# Side-chain requirements of a minibinder against 2-hydroxychromene-2-carboxylate isomerase

The target is 2-hydroxychromene-2-carboxylate isomerase from Pseudomonadota, an enzyme of bacterial naphthalene degradation.

Target sequence: MISIDYFMSHGSPWTFLGHGRLGELIKKFNVNLNMYPVNYGEIFPISGGLPVSKRPPQRQNLRLQELNRWSKFLNIKLNPQPKFFPSKSVLPSLIIIAAKIQKVENYFELADNIMNSLWVRNQDVDNEDVLINILNLMNLNSKKIISFAKSEECKKIFEEYTQLAIKKNVFGAPTYIINDQIYWGQDRLDFVERHLLSLN

Starting sequence of the 83-residue minibinder: QLDLQDAFRFGARSPSSLAAGIALDVAAGLVPAEEVTDQMEAVRAEGYGDDVAELHRTLMQLVDKLPDPNVAELKRRLERLAV

In silico complex, binder last:
């Protein structure tokens, strides 16, 4: 069985734009997905990355153009400047981890709904009540998931995932890894697919 | 933008996983309730009847959990939809 390591953050619009197609590839190739929500606030200083607000104006302008361009090309609705960006809380990442650890069948779709709430619905994903509502609408046990998400064990797992990303030379979101080959960005999913085809 | 034909054609997302996102999009005013039921009818006619039935059942379970006028309209339209 082919494995993909998937390093991601709900706060990344590129993670959002690629998430659906990654789901299709997982089904098509029967991939074992290792999904790692990670703290890019810890990764960026090591790899020379900058939060969006600290980038030069030329790069910020290009980012907005590229978000609009990719949104149209992929036919995926996205607000390039959503009302509650940047997401400042780690709670959405911890909730995704908690769902994964508790073996919630649809934790991949949970991440998609959290990202839609940020990038499309203009909802505040730093607000716990917003996250509870998503969990409840997915018919998930929000009390059990949030209780674990807030535990020291879940915070330790999040830090361990972040350290794994650093060890594997991850520097941006999303990152897909197959057999130590690194693919950074949703616009590299064509190469991810080509790699999967070569192994099948 | 909602596209049930596309979502069901590839089987990438189950009807139950779509339901939460649809309810949230309707609540946010991004998708009119009429658009949801119109697309459900169209894709049922194209052979996705089992998927539509699962989506209908899941949405009916969800609409009471969101106290929102747009979601209340979705509930009314779902109640009238022959499944």
């Amino acid at each position: 069985m082919i494995s993909i390591d998937y390093f991601m953050s709900h706060g990344s619009p590129w993670t959002f734009l690629g998430h659906g197609r990654l789901g299709e590839l997982i089904k098509k190739f029967n991939v074992n997905l290792n999904m790692y929500p990670v703290n890019y606030g810890e990764i960026f200083p090591i790899s020379g990355g900058l939060p969006v607000s600290k980038r030069p104006p030329q790069r910020q302008n290009l980012r907005l153009q590229e978000l609009n361009r990719w949104s149209k090309f992929l036919n995926i609705k996205l607000n390039p400047q959503p009302k509650f960006f940047p997401s400042k809380s780690v709670l959405p990442s911890l909730i995704i981890i908690a769902a994964k650890i508790q073996k919630v069948e649809n934790y991949f779709e949970l991440a998609d709904n959290i990202m839609n709430s940020l990038w499309v619905r203009n909802q505040d994903v730093d607000n716990e009540d917003v996250l509870i509502n998503i969990l409840n609408l997915m018919n998930l046990n929000s009390k059990k998931i949030i209780s674990f998400a807030k535990s020291e064990e879940c915070k330790k797992i999040f830090e361990e995932y972040t350290q794994l990303a650093i060890k594997k030379n991850v520097f941006g979101a999303p990152t897909y890894i197959i057999n130590d080959q690194i693919y950074w960005g949703q616009d590299r999913l064509d190469f991810v697919e080509r790699h999967l085809l070569s192994l099948n | 933008q909602l596209d049930l034909q596309d979502a069901f054609r590839f089987g990438a997302r189950s009807p139950s996983s779509l339901a939460a996102g649809i309810a949230l999009d309707v609540a946010a005013g991004l998708v009119p309730a009429e658009e949801v039921t119109d697309q459900m009818e169209a894709v049922r006619a194209e052979g996705y009847g089992d998927d539509v039935a699962e989506l209908h059942r899941t949405l009916m379970q969800l609409v009471d959990k969101l106290p929102d006028p747009n979601v209340a309209e979705l509930k009314r339209r779902l109640e009238r939809l022959a499944v």

The site on the target combines charged helical residues (E24, K27, E109, D112), nonpolar helical residues (I134, L137, M138) and loop residues including K77, V120 and R121. All structures and effects on binding described here are computed estimates that have not been tested by experiment. Each design is compared with the template, the best design up to that point.

## The binder's loops

G11W, in the loop after the binder's helix 1, is predicted to be harmful. The backbone of G11 hydrogen-bonds to target K27, whereas the tryptophan variant cannot be placed reliably on the target. The loop may need glycine's conformational freedom, or may lack room for an indole ring.

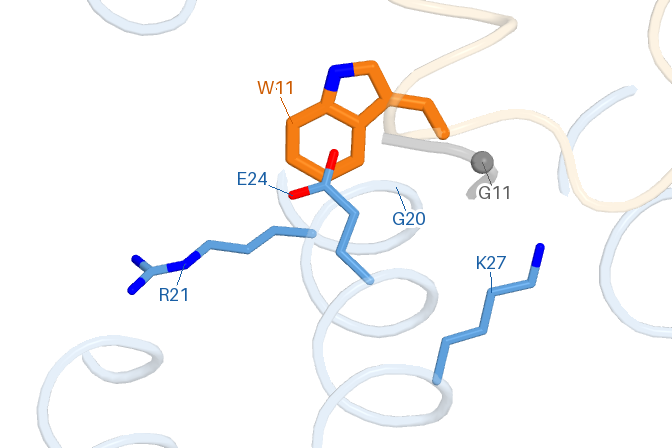
G11W laid onto the template's pose near target E24 and K27, with the old residue gray, the new one orange and target residues blue. The close-ups each come from a single predicted structure, whose polar contacts are dashed; the text follows the consensus of the predictions, so the two can differ.

L66V, in the loop after helix 4, is predicted to be harmless but brings no gain, so the template stays. Valine rests against target L137 as leucine does, apparently preserving the nonpolar contact.

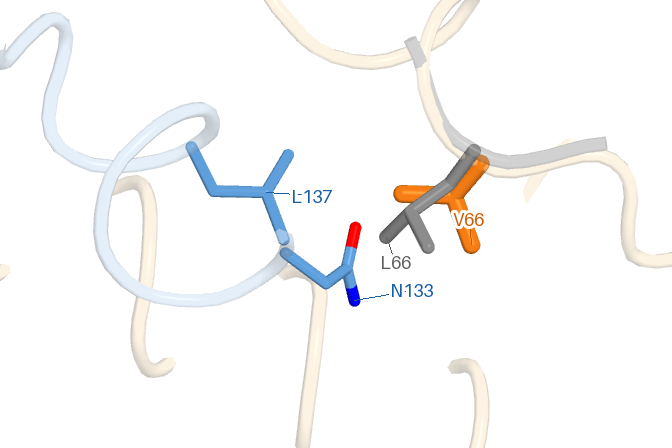
L66V beside target N133 and L137.

For L66R, the predicted effect is negative. Leucine's packing against target L137 gives way to an uncertain binding arrangement, plausibly because a long, charged side chain is a poor partner for a leucine.

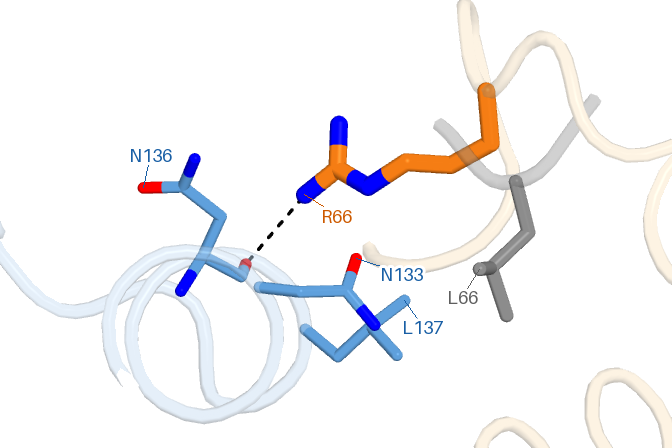
L66R with target N133, N136 and L137.

L66F is also predicted to be harmful. Although phenylalanine is nonpolar, the model no longer settles on a complex. Since valine is tolerated, the space beside target L137 seems to suit a modest aliphatic group better than a rigid ring.

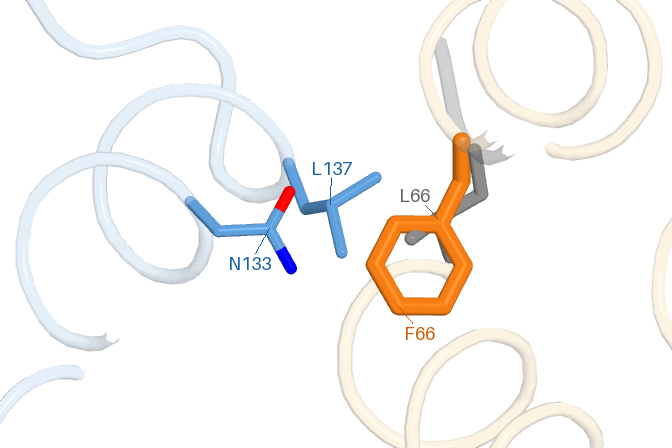
L66F near target N133 and L137.

In the loop after helix 2, L30M has a negative predicted effect. L30 lies against target V120, while the methionine variant has no well-defined placement. A flexible, unbranched chain may fit this surface less well than a branched one.

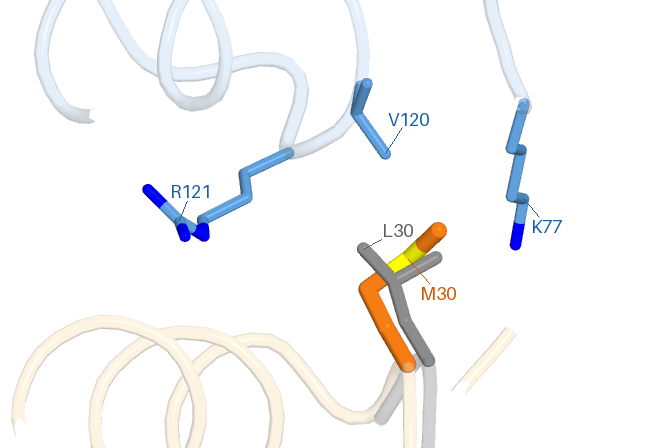
L30M with target K77, V120 and R121.

## Helix 2 and its adjoining loop

A20Y, in helix 2, is predicted to be harmful. The alanine methyl group sits against target L137 and M138, and with tyrosine the binder's position becomes uncertain. The helix probably approaches the target too closely here to accommodate a ring.

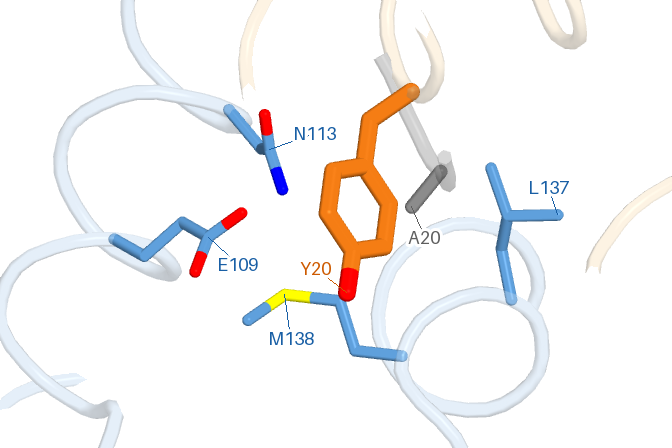
A20Y among target E109, N113, L137 and M138.

One turn along the helix, A23V has a positive predicted effect and enters the template. Alanine makes no consistent target contact, but valine reaches L137, suggesting that its extra methyl groups fill a nonpolar gap. Elsewhere, binder S14 gains hydrogen bonding to target E109 and binder L66 loses its packing against L137, so the benefit may not be purely local.

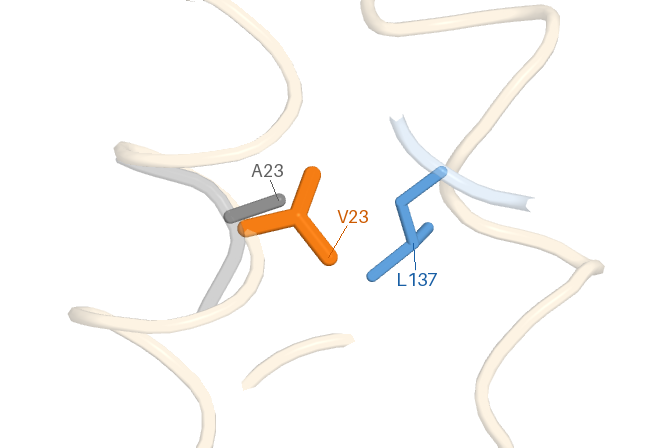
A23V beside target L137.

L30V is predicted to be helpful and is carried forward. In this template, leucine contacts target V120 and R121; valine keeps these and also meets K77. Given the result with methionine, a compact, branched side chain may let the loop settle more snugly. The gain comes despite the loss of hydrogen bonds from binder S14 and S17 to target E109.

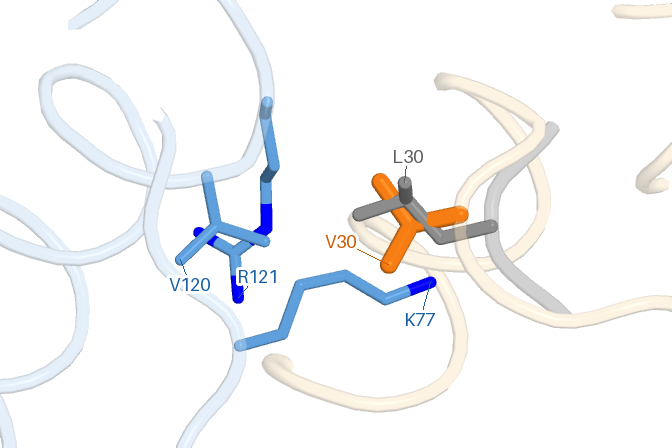
L30V with target K77, V120 and R121.

## Helix 1

The charge reversal D6R has a positive predicted effect and joins the template. Aspartate has no stable partner on the target, whereas arginine forms a salt bridge with E24. Its length and positive charge suit this acidic residue, and removing the aspartate may also relieve some repulsion.

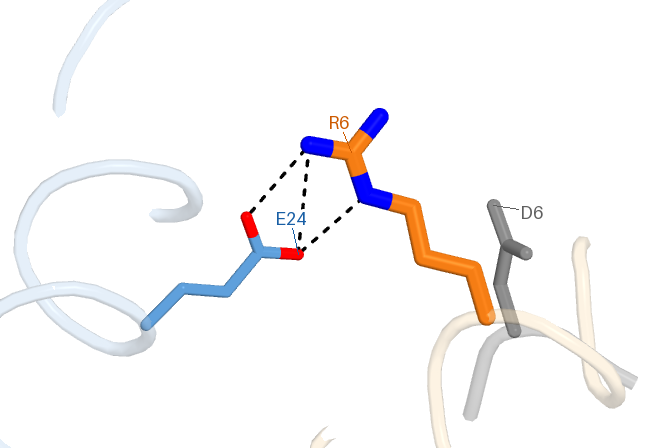
D6R and target E24.

## Around target L137 and N139

L62H, in helix 4, is predicted to be harmful. Leucine only grazes target L137 and N139 in this template, while histidine packs against L137 and hydrogen-bonds to its backbone. These added contacts do not explain the result, although partly burying a polar ring may cost more than the bond returns.

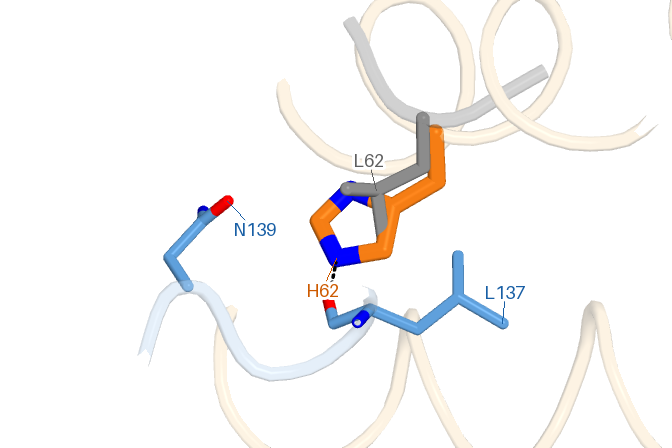
L62H near target L137 and N139.

The predicted effect of L24K, in helix 2, is strongly negative. Leucine nestles against target R121, I134 and L137, and the lysine variant yields no dependable complex. Lysine would bring a positive charge into a nonpolar patch and next to an arginine, probably combining a burial penalty with repulsion.

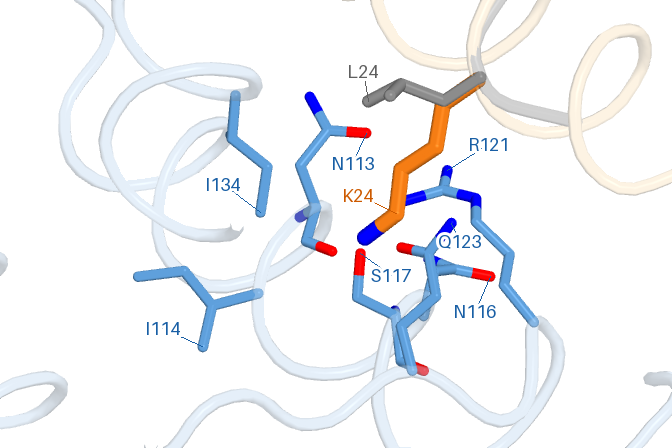
L24K laid onto the template's pose, with target residues including N113, R121 and I134.

K65N, in the loop after helix 4, is predicted to be helpful and is retained. Lysine hydrogen-bonds to target N139, whereas asparagine has no persistent target contact. The contacts therefore leave the gain unexplained; an effect on the loop's own conformation is one possibility.

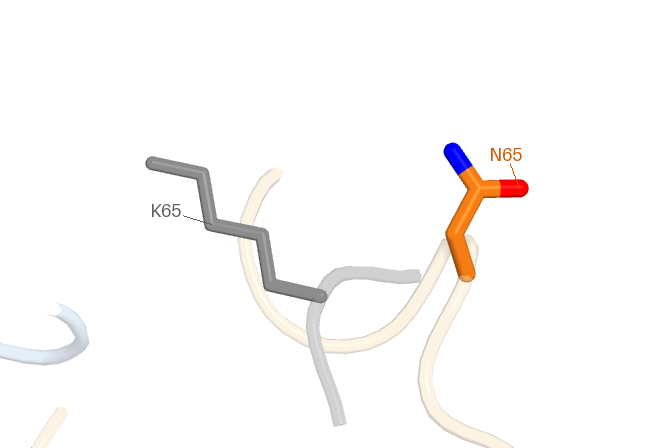
K65N, with the earlier binder laid onto the new pose and no target residue close enough to be drawn.

## The flanks of the interface

F10T, in helix 1, has a positive predicted effect, and this design becomes the template. Both residues pack against target E24, so no new partner accounts for the difference. A small polar side chain may simply be a better neighbor for a carboxylate than a bulky phenyl ring.

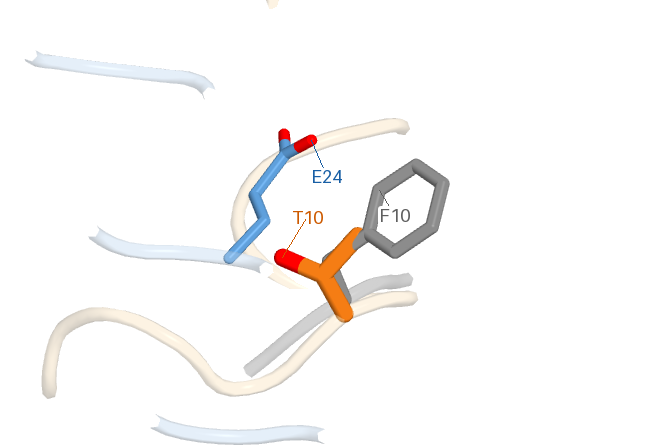
F10T beside target E24.

Repeated on the current template, L66V again has a neutral predicted effect and is not adopted. Leucine and valine each only brush target L137, consistent with a peripheral position where either aliphatic residue serves.

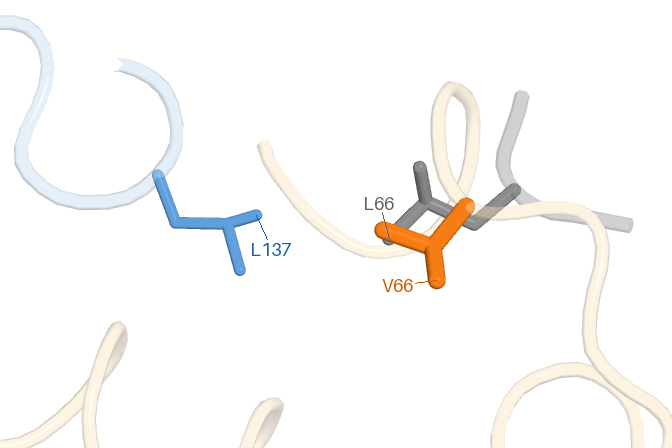
L66V and target L137.

## The target-facing side of helix 2

A20Y is predicted to be harmful on this template too. Here the complex can be modeled: tyrosine keeps alanine's contact with target M138 but loses L137, and binder L62 also loses its packing against L137. This supports the inference that bulk at position 20 disturbs the surrounding fit.

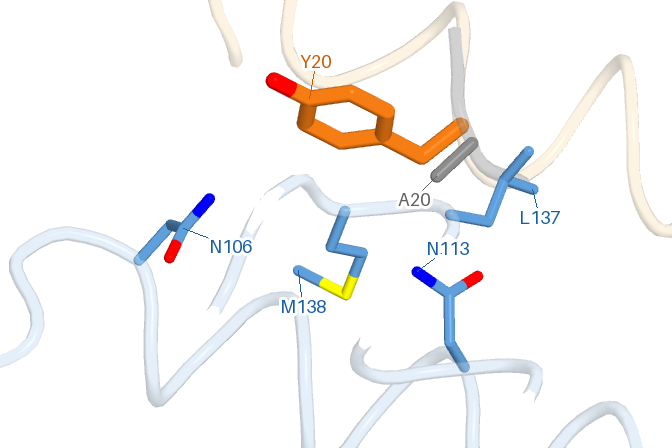
A20Y with target N106, N113, L137 and M138.

Removing the side chain with A20G also has a negative predicted effect. Alanine's packing against target L137 and M138 dwindles to a marginal contact with L137, and a new hydrogen bond from the backbone of binder G21 to target R121 does not compensate. Alanine seems to offer about the size this space allows, and it also favors a helix more than glycine does.

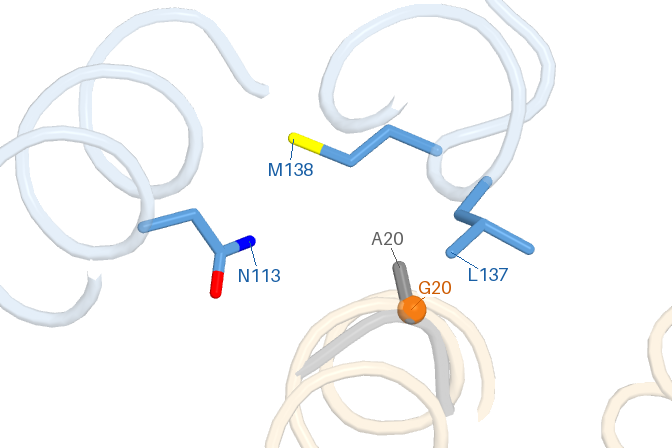
A20G near target N113, L137 and M138.

S17D is predicted to be harmless, with no advantage over the template, and is not kept. Serine scarcely reaches target E109, while aspartate packs against it and hydrogen-bonds to target N106. Binder R13, however, loses its packing against E109. That loss, or the proximity of like charges, may offset the new contacts.

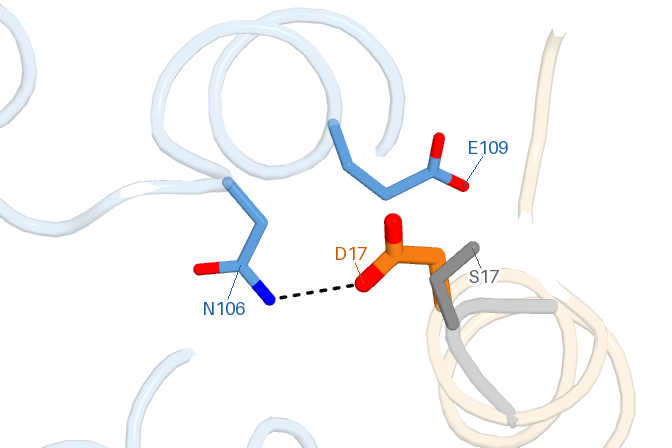
S17D with target N106 and E109.

## The interface as a whole

The best design carries D6R/F10T/A23V/L30V/K65N, and their combined predicted effect relative to the start is strongly positive.

Final sequence: QLDLQRAFRTGARSPSSLAAGIVLDVAAGVVPAEEVTDQMEAVRAEGYGDDVAELHRTLMQLVDNLPDPNVAELKRRLERLAV

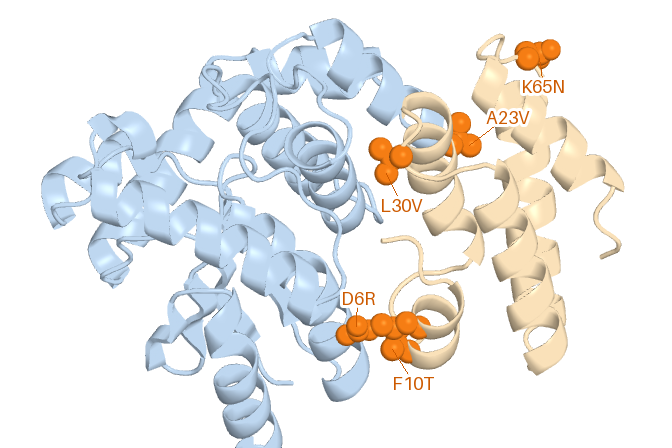
The final complex, with the target pale blue, the binder pale orange and side chains that differ from the start as orange spheres.

The predictions favor a closely fitted nonpolar center built on helix 2. In the confidently modeled final complex, binder A20, V23 and L24, with L62 from helix 4, gather around target L137. Position 20 does best with alanine, position 23 with the extra reach of valine, and positions 24 and 62 with leucine. Binder L24 and A28 lie against target R121, and a compact valine at position 30 meets both V120 and R121.

Around this center, the favored design pairs opposite charges: binder R6 with target E24, binder R13 with target E109 and D112, and binder D25 with target R121. Of these binder positions, only 6 is tested by substitution. Threonine at 10 and asparagine at 65 are also preferred, for less evident reasons.

The predictions argue most strongly against lysine at 24. They also disfavor tyrosine or glycine at 20, tryptophan in place of G11, methionine at 30, histidine at 62, and arginine or phenylalanine at 66. An added hydrogen bond is by itself a poor guide at this site, where predicted binding appears to depend more on matching side-chain size and polarity to the local surface.